Q: The target is a helix-turn-helix DNA binding domain protein from Caudoviricetes: MSTDAARLASLARRDRVITAVEDLLEVGAGLHDVLAAVGRDYGSLRRTLKGAGRLDLMLKLKAMQEADTARLNYALGRQWQA

The starting antibody Fv has a heavy chain (HC) and a light chain (LC), each numbered sequentially: VH: EVQLQESGPSLVKPSQTLSLTCSVTGDSVTDEVWSWIRKFPGNKLEYMGYINISGNTNYHPSLKSRISITRDTSKNQYYLQLNSVTTEDTATYYCASLLGPVWGAGTTVTVSS VL: DIVLTQSPATLSVTPGDSVSLSCRASQSVSRLLHWYQQKSHESPRLLIKYATILASGIPSRFSGSGSGTDFTLSINSVETEDFGMYFCQQVSGIPNTFGGGTKLEIK

Folding the sequences together gives this model.
């Protein structure tokens, strides 16, 4: 439809995504639960947060992903330098 | 503000296909995950399935053989088709978003001869 | 499927009473549980997000607690507009299932 209506819809949706991420972080949800709740893959979610200027949330998600990867690699017998 | 409105027939005969439309305002149908939920007589709610941002669908296993969820970007709508209905498909049907979530007002469909 | 069991099925109270509604999951859903109110002829109204977070516009007399398998919706000092059906929904596993509901009715 109109370009203004599409822009407003996009901004409103971005706010809903941010609110969901904030709520899930508040209740201590894991990364998988965050992605499921927002219906987006990690890359898409990170781009949304970066575009919204929410570097703080993006970094929290990145830290959660790195922790999960390290835990999985350790469980599979993989060796990491500390 | 996201608003959802269901539309379609209120009466469908057994063995026919039930077709419902959800009209979306305040968001793009391609930029969110959209679902269909139904409430049976007796107040039981069933999550029927969804269509995600990529257009991929996931359906309740009991409905998988006869359900289809699709969308139309130009009309900003998404749809439910339920084939081979029986009287056990009599319910109030709701469309809903994943984010929020936001629910439509619901539309009651009776399946009867 | 993850089964949510709500109890009691019906709760009869006088306005001003405080009540608690139970939702128990057949397996852990973490905190991925929503509570809804549904009055006759209305769509469900989101009350509590993710077990404990009050949804926008919902009066503070509503609160949620729990995680894992046991969840509680509390209403402090029930008001006349609070009578109706209450549902829990888990959003941890697919399909996202609902409880059978609790009817809150005037005594």
């Amino acid at each position: 439809m109109s370009t203004d209506a599409a822009r407003l819809a996009s901004l409103a949706r971005r706010d809903r995504v941010i609110t969901a991420v904030e709520d899930l972080l508040e209740v201590g949800a894991g990364l998988h639960d965050v992605l499921a709740a927002v219906g987006r893959d990690y890359g898409s979610l990170r781009r949304t947060l970066k575009g919204a200027g929410r570097l703080d949330l993006m970094l929290k998600l990145k830290a959660m992903q790195e922790a999960d990867t390290a835990r999985l690699n350790y469980a599979l017998g993989r060796q990491w330098q500390a | 503000e996201v608003q959802l409105q269901e539309s379609g027939p209120s009466l469908v005969k057994p063995s026919q296909t039930l077709s419902l439309t959800c009209s979306v305002t305040g968001d793009s149908v391609t930029d969110e995950v959209w679902s269909w939920i139904r409430k049976f007589p007796g107040n039981k709610l069933e999550y029927m399935g969804y269509i995600n941002i990529s257009g991929n669908t996931n359906y309740h296993p009991s409905l998988k053989s006869r359900i289809s969820i699709t969308r139309d970007t130009s009309k900003n709508q998404y749809y439910l088709q339920l084939n081979s209905v029986t009287t056990e498909d009599t319910a109030t049907y709701y469309c809903a978003s994943l984010l929020g979530p936001v629910w439509g007002a619901g539309t009651t469909v009776t399946v009867s001869s | 499927d993850i089964v949510l069991t709500q109890s009691p099925a019906t709760l009869s109270v006088t306005p001003g009473d405080s009540v608690s509604l139970s939702c128990r999951a057949s397996q852990s859903v973490s905190r991925l549980l929503h509570w809804y109110q549904q009055k006759s002829h209305e769509s469900p109204r989101l009350l509590i997000k993710y077990a404990t977070i009050l949804a926008s516009g919902i009066p503070s007399r509503f609160s949620g607690s729990g995680s894992g398998t046991d969840f509680t919706l509390s209403i402090n000092s029930v008001e006349t507009e609070d009578f109706g059906m209450y549902f829990c929904q888990q959003v941890s596993g697919i399909p996202n299932t609902f409880g059978g509901g609790t009817k809150l009715e005037i005594k």

A: All structures and binding effects discussed here are computed predictions, not measurements.

Q: What does HC L98A do?

A: Predicted affinity decreases, so the starting design remains the template. HC L98, in CDR-H3, rests against target A37 and V38. The mutant has no reliable pose, but alanine is probably too short to cover this hydrophobic patch.

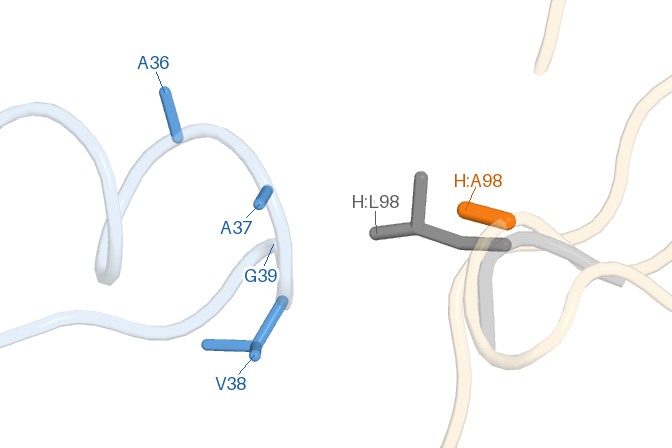
HC L98A beside target A37 and V38, with the old side chain gray, the new one orange and target residues blue. Dashes in these pictures mark polar contacts in a single prediction; some don't hold up in repeat predictions, and the text doesn't count them.

Q: How does HC D27W/LC K49Y fare?

A: It underperforms badly in silico. HC D27, in CDR-H1, forms salt bridges with target R13 and R16, while framework residue LC K49 pairs with target D23. The mutant's placement is uncertain. Both replacements remove a complementary charge, a likely cost, though their shares cannot be separated here.

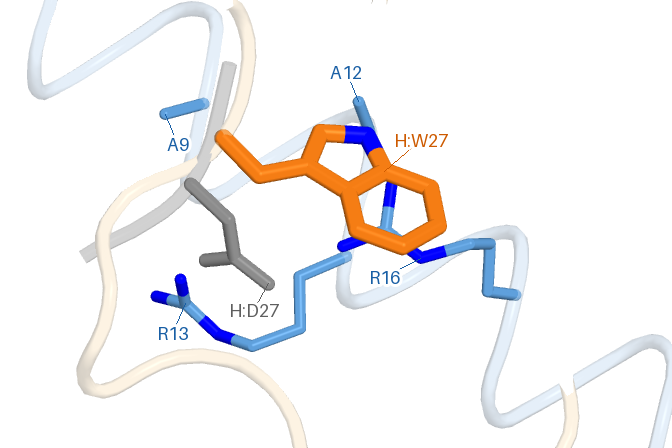
HC D27W overlaid on the template's pose, near target R13 and R16.

Q: And HC D27G/L99Y?

A: Predicted affinity decreases sharply, and no dependable pose emerges. Glycine cannot keep the salt bridges of HC D27. In CDR-H3, HC L99 nestles against target R16, V17 and V38, where a larger tyrosine may fit poorly. Either replacement could be responsible.

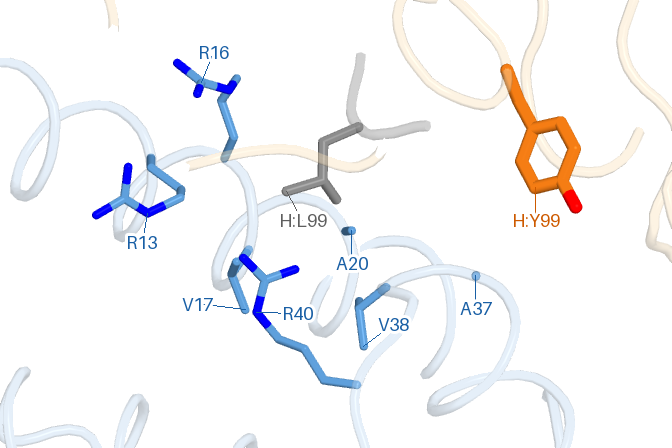
HC L99Y superimposed on the template's pose, with target R16, V17 and V38.

Q: What about HC D31E?

A: This mutant outperforms the template in silico and takes its place. Either acid at this CDR-H1 position lies against target R13, forms a salt bridge with it and makes a backbone hydrogen bond to target R40. Glutamate's extra methylene might ease the charge pairing, but the unchanged contacts do not explain the gain.

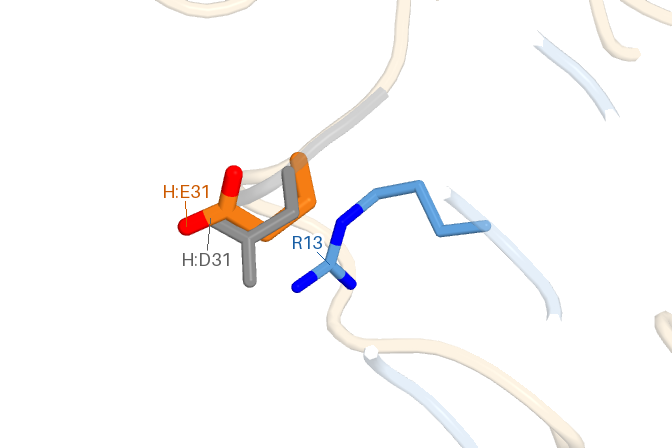
HC D31E next to target R13.

Q: What happens with HC L99E?

A: There is a large decrease in predicted affinity. An acid might seem a natural partner for target R16, but the leucine also touches target V17 and V38. Burying a carboxylate beside those valines would strip away its water, a plausible penalty, although the new contacts cannot be assigned.

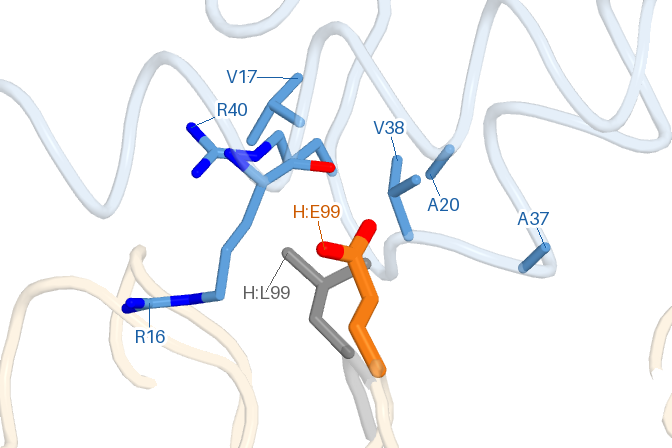
HC L99E among target R16, V17 and V38.

Q: How does HC L98N/LC Y50G compare?

A: It underperforms by a wide margin in silico. HC N98 trades packing against target A37 and V38 for a hydrogen bond to the A37 backbone. In CDR-L2, LC Y50 covers target D23, L24 and A37, whereas glycine only grazes target V27. The binder shifts, HC E32 loses its salt bridge to target R40, and HC L99 leaves target R16 and V17. Removing packing from both chains seems to unsettle the wider interface.

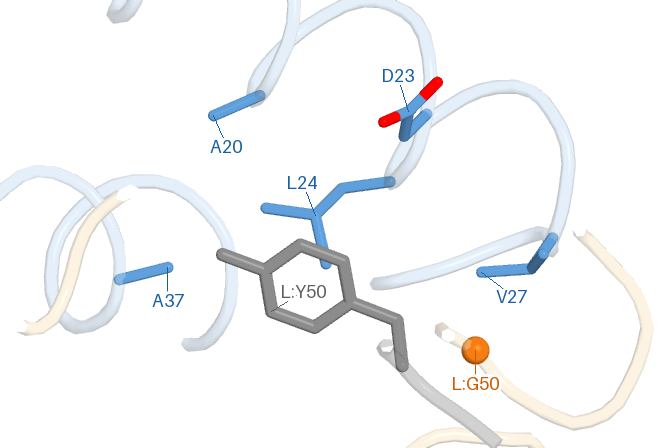
LC Y50G with target D23, L24, V27 and A37.

Q: What is the result for HC S28R/L99N?

A: Predicted affinity decreases greatly. HC S28, in CDR-H1, only brushes target R13, and arginine there could bring like charges together. Asparagine at HC 99 gives up leucine's nonpolar surface. With no trustworthy pose, both explanations remain tentative.

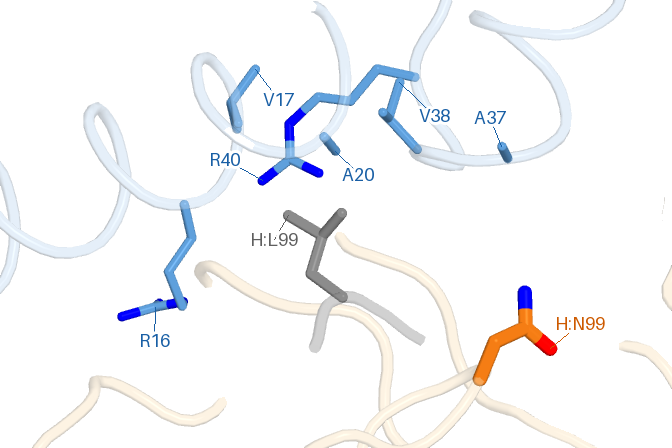
HC L99N laid onto the template's pose, near target R16, V17 and V38.

Q: What does HC D27W do by itself?

A: It underperforms in silico. Tryptophan lies against target R13 and R16 but cannot reproduce aspartate's salt bridges, and LC Y50 loses contact with target A37. These arginines apparently favor a negative partner over a broad aromatic surface.

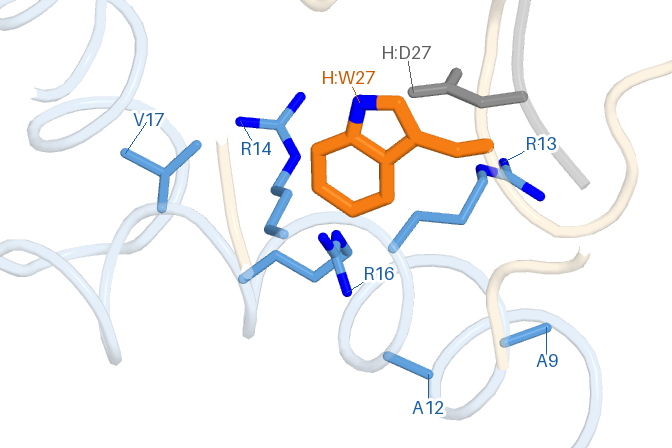
HC D27W beside target R13 and R16.

Q: And HC V33P/L99T?

A: Predicted affinity decreases steeply. Proline keeps valine's contact with target G39, though it may strain CDR-H1. Threonine at HC 99 retains target R16 but loses V17 and V38. Elsewhere, HC L98 parts from target V38, LC Y50 from target A37, and LC S30 loses a hydrogen bond to target D33. A new salt bridge between HC E32 and target R16 appears insufficient to compensate.

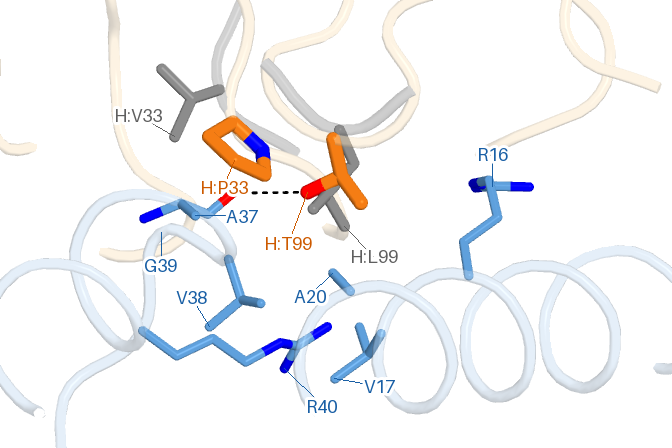
HC V33P/L99T with target R16, V17, V38 and G39.

Q: What comes of HC E31D/LC R31K?

A: Predicted affinity is essentially unchanged, and the template stays. Returning to aspartate at HC 31 preserves the contacts with target R13 and R40. In CDR-L1, lysine still leans on target V27 but lacks arginine's hydrogen bond to its backbone. Since HC D31E helps alone, the lysine might offset the reversal, but the contacts do not show how.

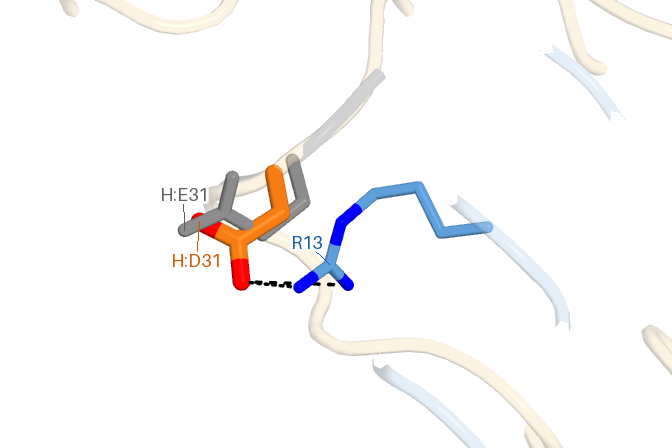
HC E31D next to target R13.

Q: How about HC L98I?

A: It performs about level with the template in silico and is not kept. Isoleucine only skims target A37, where leucine sits against both A37 and V38. The reduced contact carries no evident cost; given the alanine result, hydrophobic bulk may matter more here than exact shape.

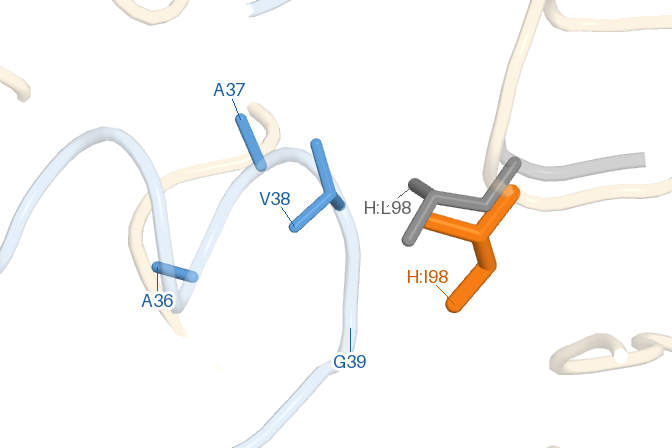
HC L98I near target A37 and V38.

Q: What does LC R31K/Y50L give?

A: Predicted affinity increases, and this mutant becomes the template. LC L50 keeps tyrosine's contacts with target D23 and L24 and meets V27 instead of A37. LC K31 stays against target V27 without the backbone hydrogen bond, and LC S30 loses its hydrogen bond to target D33. Leucine may suit the aliphatic surface of target L24 and V27 well enough to outweigh those losses, but neither replacement is tested alone.

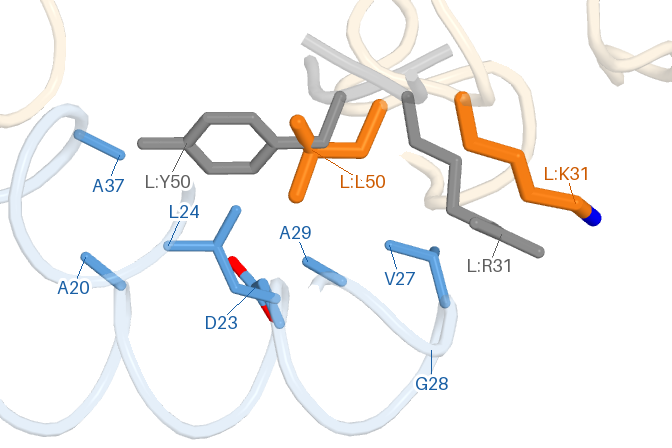
LC R31K/Y50L with target D23, L24, V27 and A37.

Q: And HC L99R/LC T52S?

A: The pair underperforms severely in silico, leaving the binding pose unresolved. LC T52, in CDR-L2, has only marginal contact with target V27. Arginine at HC 99 would put a long, positive side chain by target V17, V38 and the like-charged R16. That makes it the likelier cause, though an unproven one.

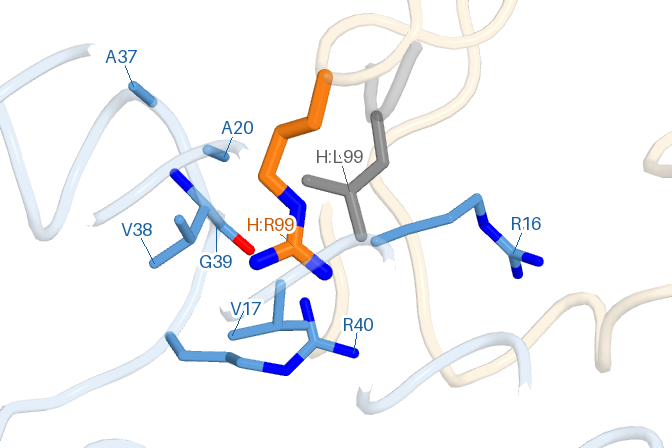
HC L99R overlaid on the template's pose, among target R16, V17, V38 and R40.

Q: How does HC D27L/E32D turn out?

A: A large decrease in predicted affinity follows. Leucine is close to aspartate in size but cannot form salt bridges with target R13 and R16. HC E32, in CDR-H1, hardly reaches target R40 in this template, and aspartate is shorter still. The mutant cannot be placed reliably, but the result agrees with the other losses of charge at HC 27.

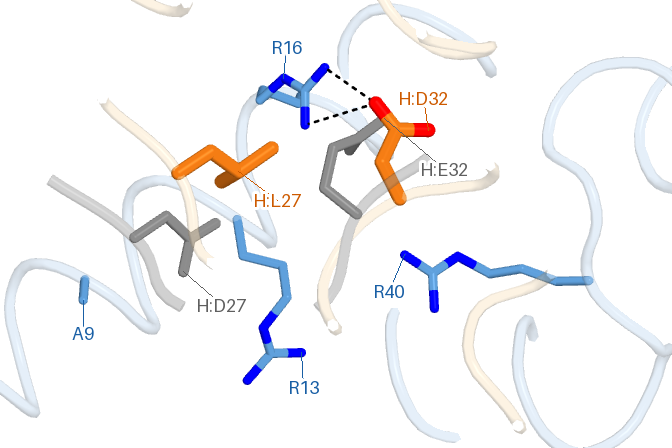
HC D27L/E32D beside target R13, R16 and R40.

Q: What about HC L99T/LC I53K?

A: It underperforms in silico. HC T99 hydrogen bonds to target R16 and touches V38, but loses leucine's contact with V17. In CDR-L2, LC I53 lies across target D23, E26 and V27; lysine stays against D23 and V27 and adds salt bridges to D23 and E26. LC K49 also settles against target D23. These additions may not repay the loss of leucine, as exposed salt bridges compete with water.

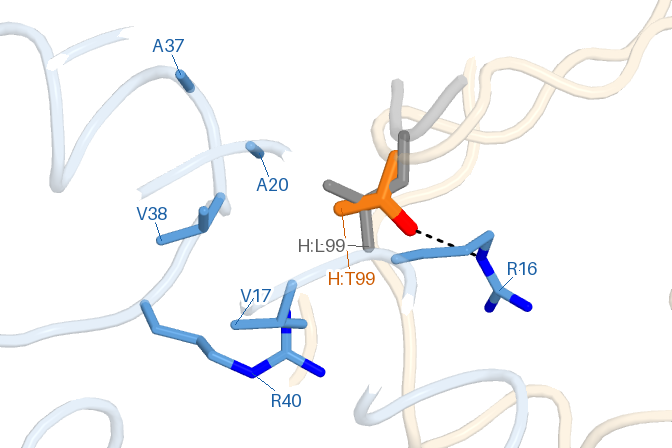
HC L99T with target R16, V17 and V38.

Q: What is the effect of HC L99N/LC L50Y?

A: Predicted affinity decreases. Asparagine gives up target R16, V17 and V38 for a glancing contact with A37. HC L98 loses target A37, while HC E32 gains a salt bridge to target R16. Tyrosine at LC 50 meets target D23, L24 and V27 just as leucine does, so the contacts point tentatively toward the heavy chain replacement.

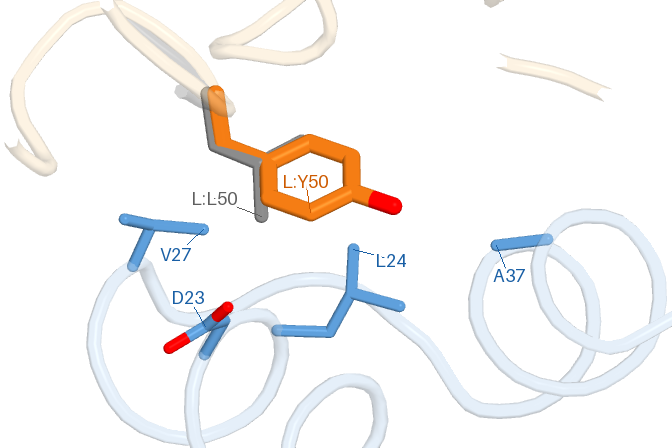
LC L50Y near target D23, L24 and V27.

Q: And HC V33Q/LC N96E?

A: This mutant outperforms in silico, and both replacements enter the template. HC Q33 only brushes target G39, against which valine rests more fully. LC 96, in CDR-L3, makes no persistent target contact as either asparagine or glutamate. The contacts leave the gain unexplained, and neither replacement can take the credit alone.

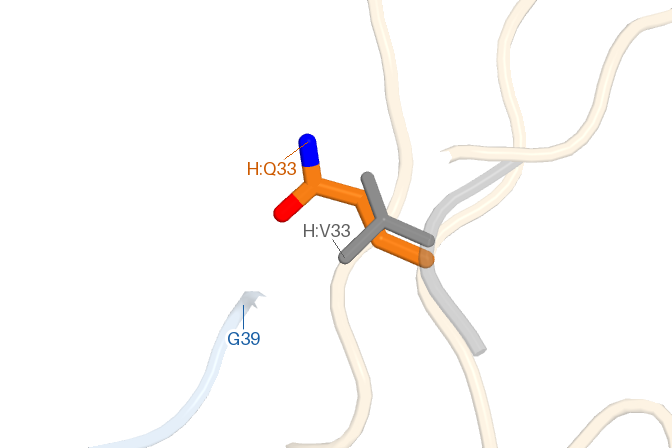
HC V33Q beside target G39.

Q: How does HC E32F/I53V do?

A: Predicted affinity decreases markedly. HC E32 forms a salt bridge with target R16 in this template; phenylalanine lies against target R13 and R16 but supplies no charge. In CDR-H2, the shorter valine loses isoleucine's packing against target R40 and scarcely reaches G39. Both losses plausibly contribute.

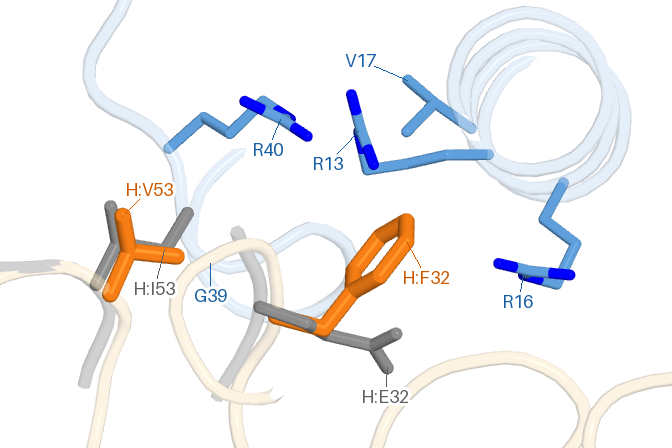
HC E32F/I53V with target R13, R16, G39 and R40.

Q: Which design is best overall?

A: The one carrying HC D31E/V33Q and LC R31K/Y50L/N96E. It far outperforms the starting design in silico, with moderate confidence in its modelled interface. Its sequence is: VH: EVQLQESGPSLVKPSQTLSLTCSVTGDSVTEEQWSWIRKFPGNKLEYMGYINISGNTNYHPSLKSRISITRDTSKNQYYLQLNSVTTEDTATYYCASLLGPVWGAGTTVTVSS VL: DIVLTQSPATLSVTPGDSVSLSCRASQSVSKLLHWYQQKSHESPRLLIKLATILASGIPSRFSGSGSGTDFTLSINSVETEDFGMYFCQQVSGIPETFGGGTKLEIK

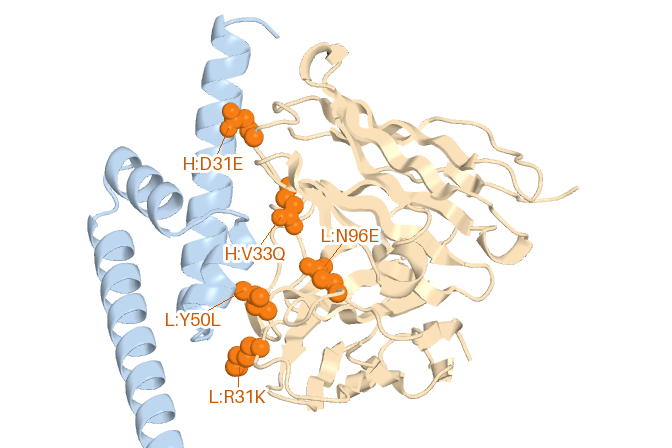
The whole final complex, with the target pale blue, the binder pale orange and side chains that differ from the start as orange spheres.

Q: What does this target want from a binder?

A: The predictions favor an acidic CDR-H1 facing target R13 and R16: aspartate at HC 27, glutamate at HC 31 and, less certainly, glutamate at HC 32. They also favor aliphatic bulk against target V17, A37 and V38, with leucine at HC 99 and leucine or isoleucine at HC 98. HC I53 supplies packing against target R40.

On the light chain, the favored design pairs LC K49 with target D23, sets LC L32 against target D33, and covers the surface from target D23 to V27 with LC L50, I53 and K31. LC K31/L50 and HC Q33/LC E96 are supported only as pairs.

The predictions argue against removing the charge at HC 27, shrinking HC 98 to alanine, or putting an acid at HC 99. Paired replacements also caution against glycine at LC 50 and polar, basic or aromatic side chains at HC 99, even when new salt bridges form elsewhere.